Side-chain swaps in a nanobody against a putative transcriptional regulator

The target is a putative transcriptional regulator from Enterobacteriaceae: MYLDTSNVQSLKEKLLLCAVNEFAEYGYEGARVDNIVKAAGCSKQTVYHHFGNKENLFIEVLEYTWNDIRQKEKALDFSDLPPQKAIEKIIDFTWDYYIANPWFLKIVHSENQSKGVHYAKSQVS

The starting binder is a nanobody: QLQLVESGGGLVQAGGSMRLSCAASRNVPLPLTGWHRQAPGKQRELVAKILGDSTKYADSVKGRFTISRDNTKNTVYLQMNSLKVEDTAVYYCAAIIFSHGEIYWGQGTQVTVSS

Here is the predicted structure of the unmutated complex.
Amino acid sequence: MYLDTSNVQSLKEKLLLCAVNEFAEYGYEGARVDNIVKAAGCSKQTVYHHFGNKENLFIEVLEYTWNDIRQKEKALDFSDLPPQKAIEKIIDFTWDYYIANPWFLKIVHSENQSKGVHYAKSQVS
Amino acid sequence: QLQLVESGGGLVQAGGSMRLSCAASRNVPLPLTGWHRQAPGKQRELVAKILGDSTKYADSVKGRFTISRDNTKNTVYLQMNSLKVEDTAVYYCAAIIFSHGEIYWGQGTQVTVSS
Repeated sequence: MYLDTSNVQSLKEKLLLCAVNEFAEYGYEGARVDNIVKAAGCSKQTVYHHFGNKENLFIEVLEYTWNDIRQKEKALDFSDLPPQKAIEKIIDFTWDYYIANPWFLKIVHSENQSKGVHYAKSQVS
Repeated sequence: QLQLVESGGGLVQAGGSMRLSCAASRNVPLPLTGWHRQAPGKQRELVAKILGDSTKYADSVKGRFTISRDNTKNTVYLQMNSLKVEDTAVYYCAAIIFSHGEIYWGQGTQVTVSS
């Protein structure tokens, strides 16, 4: 389990975090909605109500994934840094982020395996 | 395919010295490189990190280990002095080349310190 879901108040958010854990562990193809709903303590109908299907749920997971790193990157202070030092600060942030969040690259690699890569390309560029 | 390659591991007597090397399979700069180690039954831990001219060390190796870079060879070194039995582990190098890129890991090299 990569993300702690025990203190999340919103059921939709809890489902999303449980989905992150499932997709990070098993990839898109191996991930099972049954495991997600079991972990969240709800029904498949709840997943379909909020997300429509497994593919849409994964798209929401991708959006969560990239938004998480972008929000934390926005907090970096680049004031008065030369371009090389700014690049180094971003690289150092990226390293620290990957070490603290091992689920991130697992989700990104899962997208590449599922051929959903066009969404990730639009978010990265 | 870019791969990181460690070299220099092996068997050494306690109190001895050893130097590990890390380079990519292609001759490319490694702006951030970290050495990690994993002893049997333990979690992998950061030993030393180099980014540009900045270095960082785990407390357990500070004063004994030195990370350095040769910019002409795009190679990162870990000089290990005053080695202890507790330093026995598989040592891995890891690197990031650009922001939001992949983290690259080497296959690891065994360091064994005998008493």

The site is a helical surface where target Ile91, Trp95, Tyr98, Ile99 and Leu105 form a largely nonpolar patch, flanked by Asp92, Asp96 and His109. The nanobody meets it with all three binding loops, CDR1, CDR2 and CDR3. Residues are numbered sequentially along each chain, not by an antibody scheme. All structures and binding effects described here are computed, and none is an experimental measurement.

The first round puts lysine in place of the binder's Leu51, in CDR2, and is predicted to be very harmful. Leucine lies against target Glu88 and Asp92, whereas the variant cannot be placed reliably. Although those acids might seem to invite a positive charge, the position appears to need nonpolar packing.

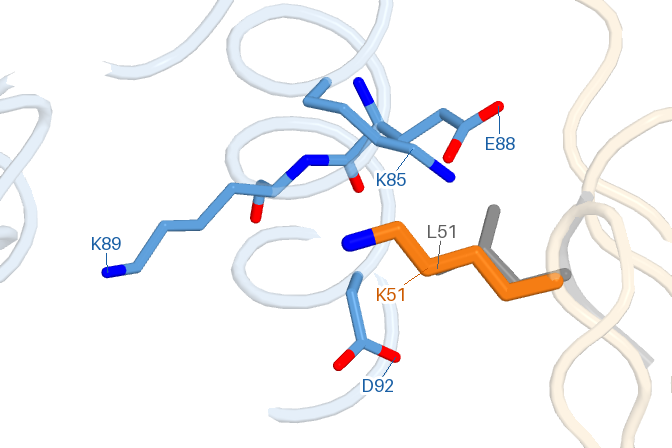
Lysine in place of Leu51, laid onto the earlier pose near target Lys85, Glu88, Lys89 and Asp92, with the old side chain gray, the new one orange and target residues blue. Only one of the repeated predictions is pictured each time, with dashes for its possible hydrogen bonds; the text counts only contacts that most of the models share.

Valine in place of Ala94, in CDR3, is far superior by the score, and the variant becomes the incumbent, the design on which further swaps are made. Both side chains touch target Trp95, but valine probably fills the space beside the ring better. The pose shifts: binder Leu51 gains target Ile91 and Trp95, and binder Ile96 gains target Ile99, while binder Pro31, Leu32 and His36 lose contacts.

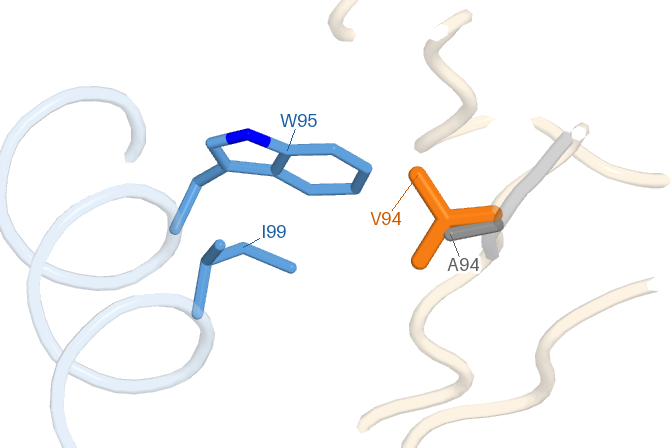
Valine in place of Ala94 near target Trp95 and Ile99, with the old binder laid onto the new pose.

Threonine in place of Ile96, also in CDR3, is predicted to be very harmful. Isoleucine sits among target Trp95, Tyr98 and Ile99, and with threonine the binding mode is uncertain. A hydroxyl is probably costly to bury among these hydrophobic groups.

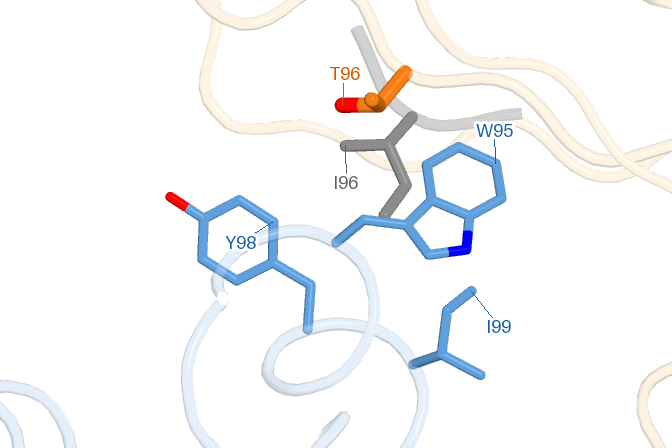
Threonine in place of Ile96, with target Trp95, Tyr98 and Ile99.

With serine in place of Lys49 in CDR2, the design is far inferior by the score. Lysine forms salt bridges with target Asp92 and Asp96 and rests against Trp95, while serine offers only a hydrogen bond to Trp95. The binder shifts and trades several other contacts, apparently without making up for the lost charge pairing.

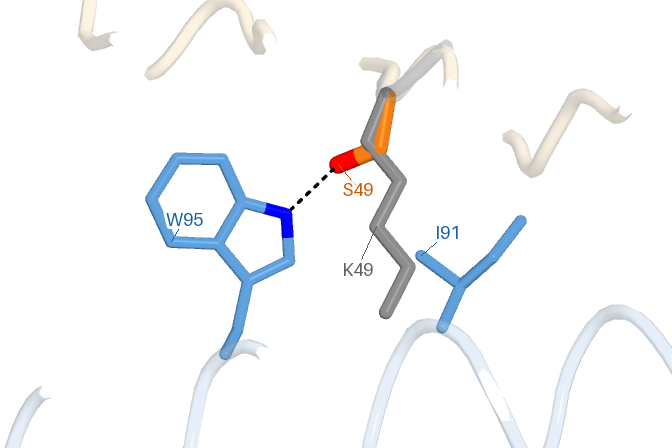
Serine in place of Lys49 near target Ile91 and Trp95, with the old binder laid onto the new pose.

Tyrosine in place of Gly101 in CDR3 is predicted to be helpful and is carried forward. Glycine only grazes target Leu105, whereas tyrosine reaches Val108 and Asn112. The gain plausibly comes from covering surface that a residue with no side chain leaves open.

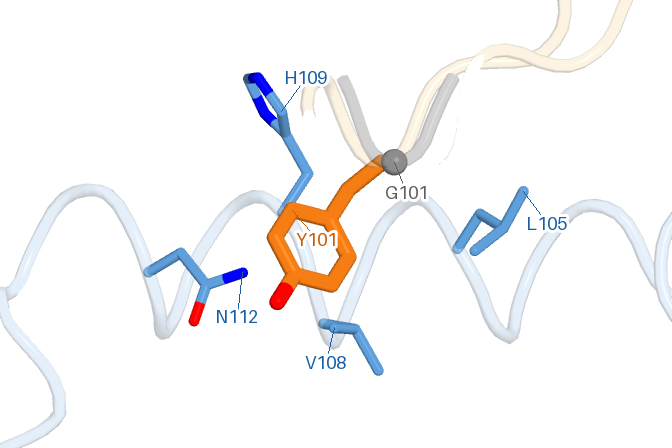
Tyrosine in place of Gly101, with target Leu105, Val108, His109 and Asn112.

Proline in place of the neighboring Glu102 leaves the design far inferior to the incumbent by the score. Glutamate lies against target His109 and hydrogen-bonds to it, and the variant yields no dependable complex. Proline lacks that polar group and may also distort the loop.

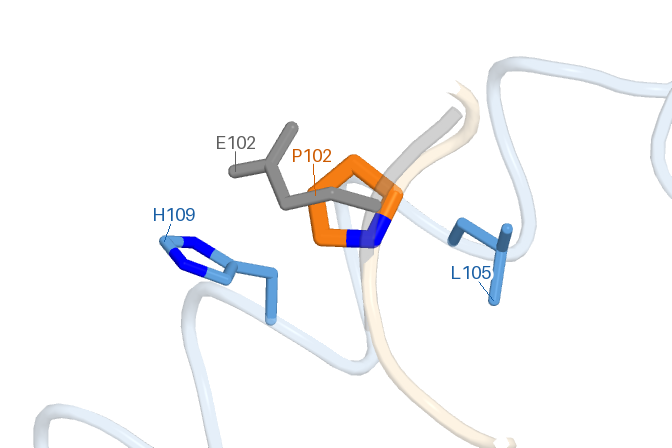
Proline in place of Glu102, laid onto the earlier pose near target Leu105 and His109.

In CDR1, alanine in place of Thr33 is predicted to be harmless but brings no gain, so threonine stays. Either residue only brushes target Trp95, which suggests that this side chain contributes little.

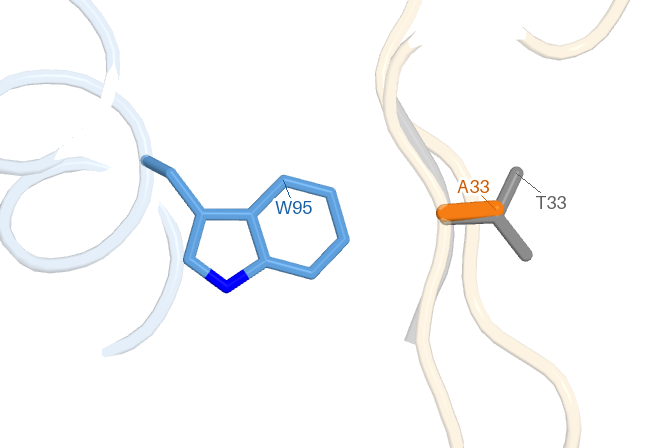
Alanine in place of Thr33, with target Trp95.

Methionine in place of the binder's Ile96 is far inferior by the score. It keeps target Trp95 and Tyr98 but loses Ile99, and binder Leu51, Lys56 and Phe98 also give up contacts. Hydrophobicity alone seems insufficient, as the longer, unbranched chain may disturb the surrounding fit.

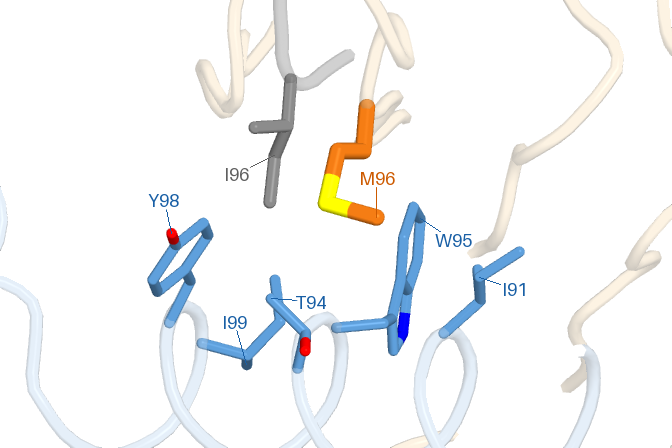
Methionine in place of Ile96, with target Ile91, Thr94, Trp95, Tyr98 and Ile99.

Aspartate in place of Ile103 in CDR3 is predicted to be very harmful. Isoleucine covers target Tyr98, Ile99 and Leu105, and after the swap the binder has no reliable placement. The likely cost is stripping water from a carboxylate with no countercharge to meet it.

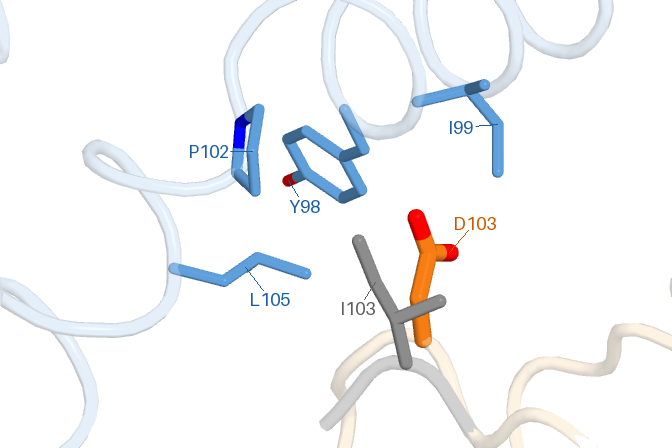
Aspartate in place of Ile103, laid onto the earlier pose near target Tyr98, Ile99, Pro102 and Leu105.

The round with tryptophan in place of the binder's Glu102 comes out far inferior by the score. Where glutamate hydrogen-bonds to target His109, tryptophan leaves the whole pose in doubt. Its bulk may be at fault, but the similar result with proline points to the loss of glutamate itself.

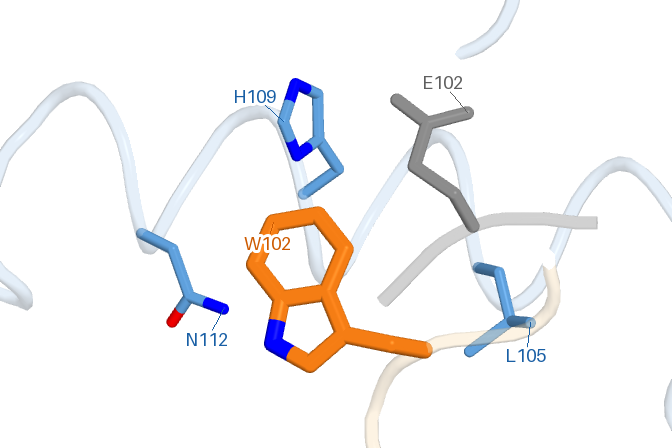
Tryptophan in place of Glu102, with target Leu105, His109 and Asn112.

Histidine in place of the binder's Tyr101 is about level by the score, and the incumbent stands. It keeps the contact with target Val108, gives up Asn112 and adds a hydrogen bond to Tyr98. The smaller ring seems to do much the same job.

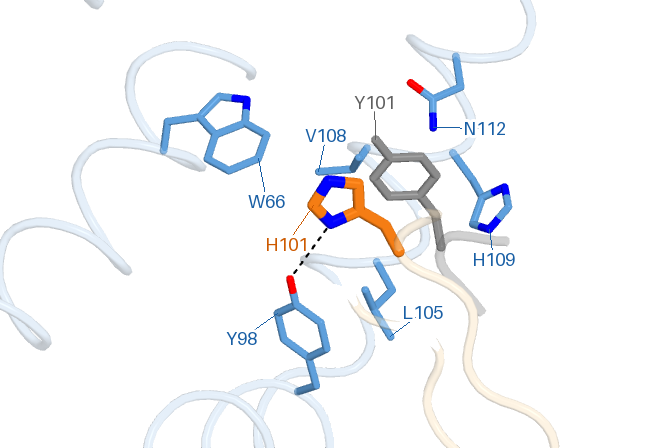
Histidine in place of Tyr101, with target residues including Tyr98, Val108 and Asn112.

Glutamate in place of the binder's Val94 is predicted to be very harmful. Valine rests against target Trp95, while the glutamate variant finds no trustworthy pose. A longer, charged side chain probably suits neither the space nor the nonpolar surface beside that ring.

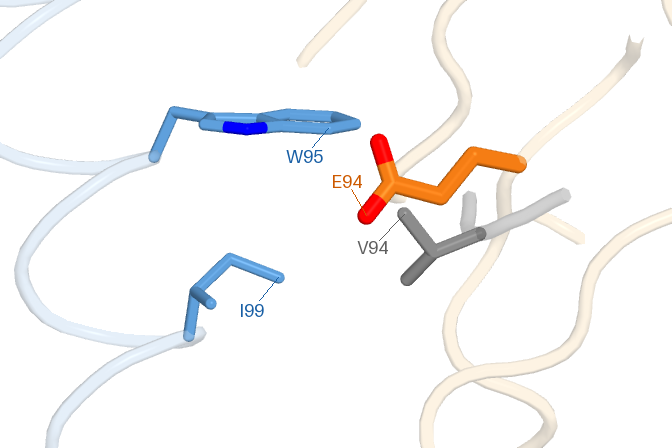
Glutamate in place of Val94, with target Trp95 and Ile99.

Phenylalanine in place of Leu32 in CDR1 is superior by the score and joins the incumbent. Leucine at this stage touches only target Trp95, whereas phenylalanine spans Ile91 and Trp95. The broader ring likely buries more of the hydrophobic patch.

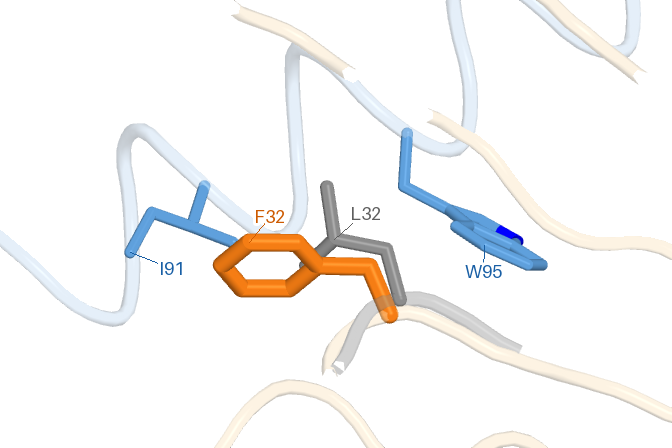
Phenylalanine in place of Leu32, with target Ile91 and Trp95.

In CDR2, proline in place of Lys56 is predicted to be very harmful. Lysine leans on target Asp92 and forms a salt bridge with it, but proline hardly reaches it. The lost charge, perhaps with backbone strain, seems to outweigh a new contact between binder Ile103 and target Tyr98.

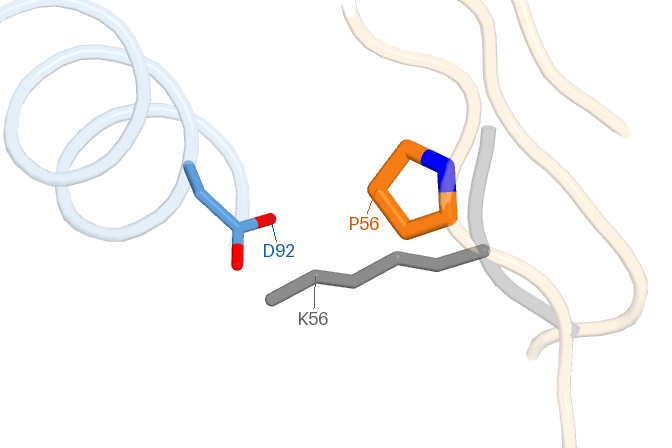
Proline in place of Lys56, with target Asp92.

Valine in place of the binder's Ile96 is predicted to be harmless, though no better, and is not kept. It holds target Trp95 and Tyr98 and lets go of Ile99. Methionine loses that contact too, so valine's compact, branched, nonpolar shape probably explains why it is tolerated.

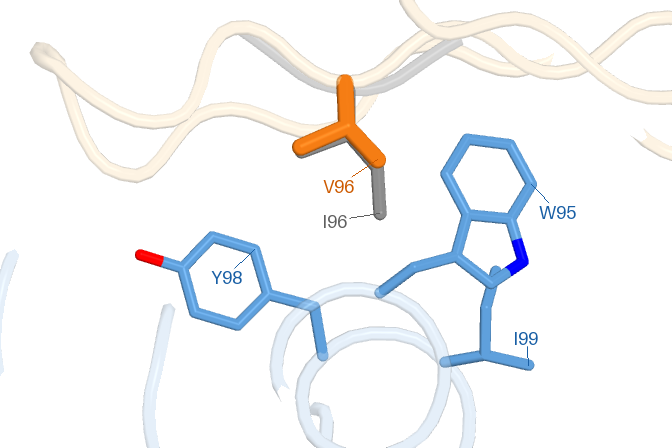
Valine in place of Ile96, with target Trp95, Tyr98 and Ile99.

With leucine in place of the binder's Tyr101, the score is essentially unchanged, and tyrosine remains. Tyrosine now touches target Trp66, Tyr98 and Val108. Leucine keeps the latter two and adds a backbone hydrogen bond to His109, while binder Ile96 loses target Ile99. An aromatic ring therefore appears optional here.

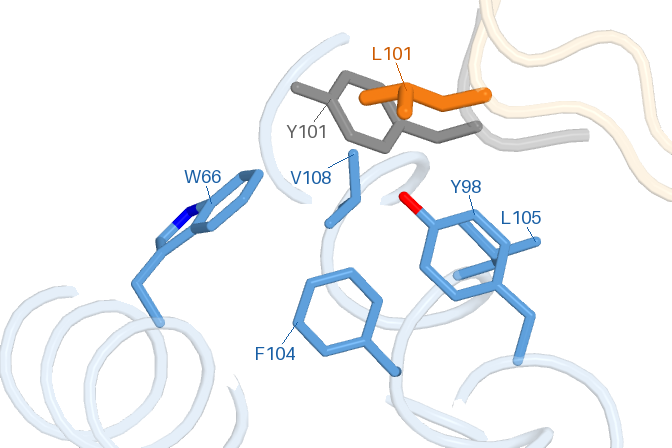
Leucine in place of Tyr101, with target Trp66, Tyr98, Phe104, Leu105 and Val108.

Aspartate in place of the binder's Leu51 is far inferior by the score. Leucine contacts target Ile91, Asp92 and Trp95, whereas aspartate retains only Ile91 and brings its negative charge near Asp92. Repulsion may contribute, but since lysine also fares badly, lost nonpolar packing is the likelier common cause.

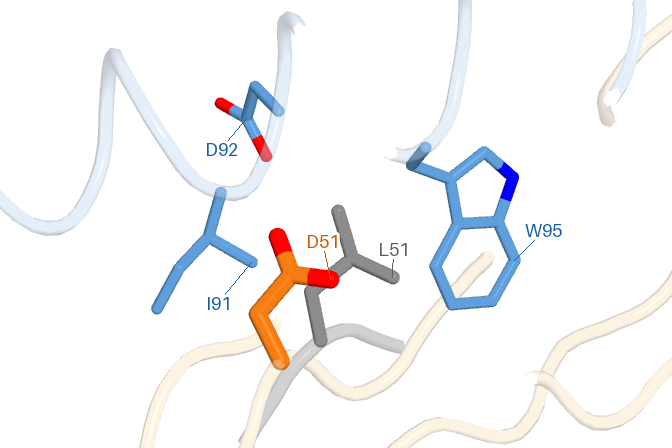
Aspartate in place of Leu51, with target Ile91, Asp92 and Trp95.

Lysine in place of the binder's Ile96 is predicted to be harmful. It keeps target Tyr98 but loses Trp95 and Ile99. Binder Lys49 and Phe98 also shed contacts, while binder Tyr101 and Ile103 gain some. A long, charged chain probably fits this patch poorly, though the contacts do not explain why it costs less than threonine or methionine.

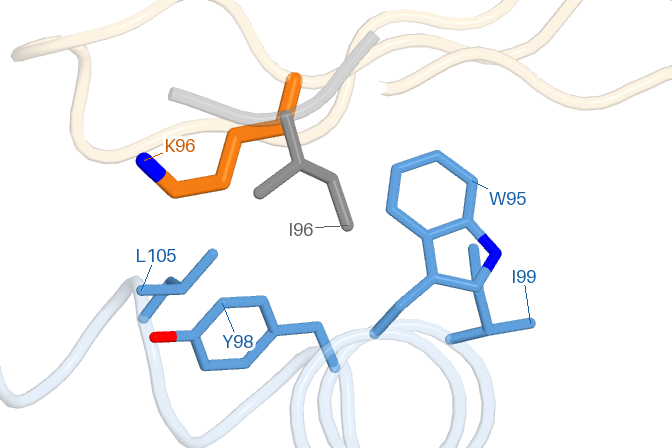
Lysine in place of Ile96, with target Trp95, Tyr98, Ile99 and Leu105.

Tryptophan in place of the binder's Tyr101 is inferior by the score. Tyrosine's packing against target Trp66, Tyr98 and Val108 gives way to just a backbone hydrogen bond with Tyr98. The double ring may be too large to settle beside target Val108 as tyrosine, histidine and leucine do.

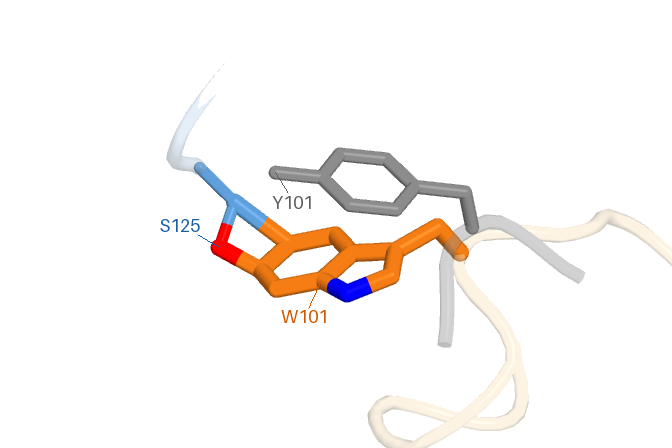
Tryptophan in place of Tyr101, with target Ser125 and the old binder laid onto the new pose.

The best design, far superior to the start by the score and confidently modelled on the target, carries phenylalanine in place of Leu32, valine in place of Ala94 and tyrosine in place of Gly101: QLQLVESGGGLVQAGGSMRLSCAASRNVPLPFTGWHRQAPGKQRELVAKILGDSTKYADSVKGRFTISRDNTKNTVYLQMNSLKVEDTAVYYCVAIIFSHYEIYWGQGTQVTVSS

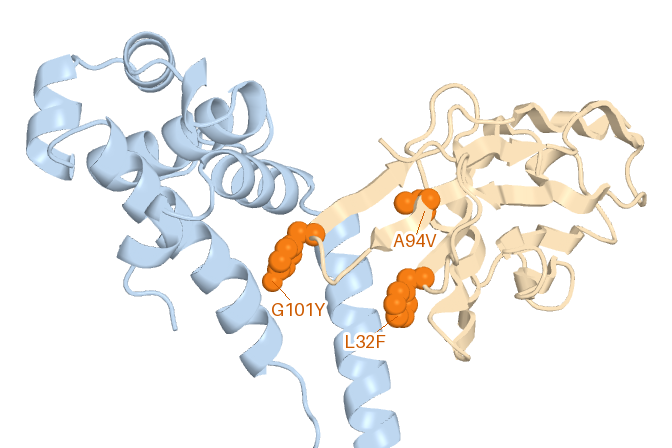
The whole final complex, with the target pale blue, the binder pale orange and the side chains that differ from the start as orange spheres.

The predictions favor a binder that covers target Ile91, Trp95, Tyr98, Ile99 and Leu105 with well-fitted hydrophobic side chains. On the nanobody, that means phenylalanine at 32, leucine at 51, valine at 94, isoleucine or valine at 96 and isoleucine at 103. Binder Phe98 also lies on this patch, although no swap tests it. Position 101 does best with a side chain that rests against target Val108, and tyrosine, histidine and leucine serve about equally.

Around that core, the predictions favor keeping binder Lys49 opposite target Asp92 and Asp96, binder Lys56 opposite target Asp92, and binder Glu102 beside target His109. They disfavor charge at binder positions 51, 94, 96 and 103, threonine or methionine at 96, serine at 49, proline at 56 or 102, and tryptophan at 101 or 102.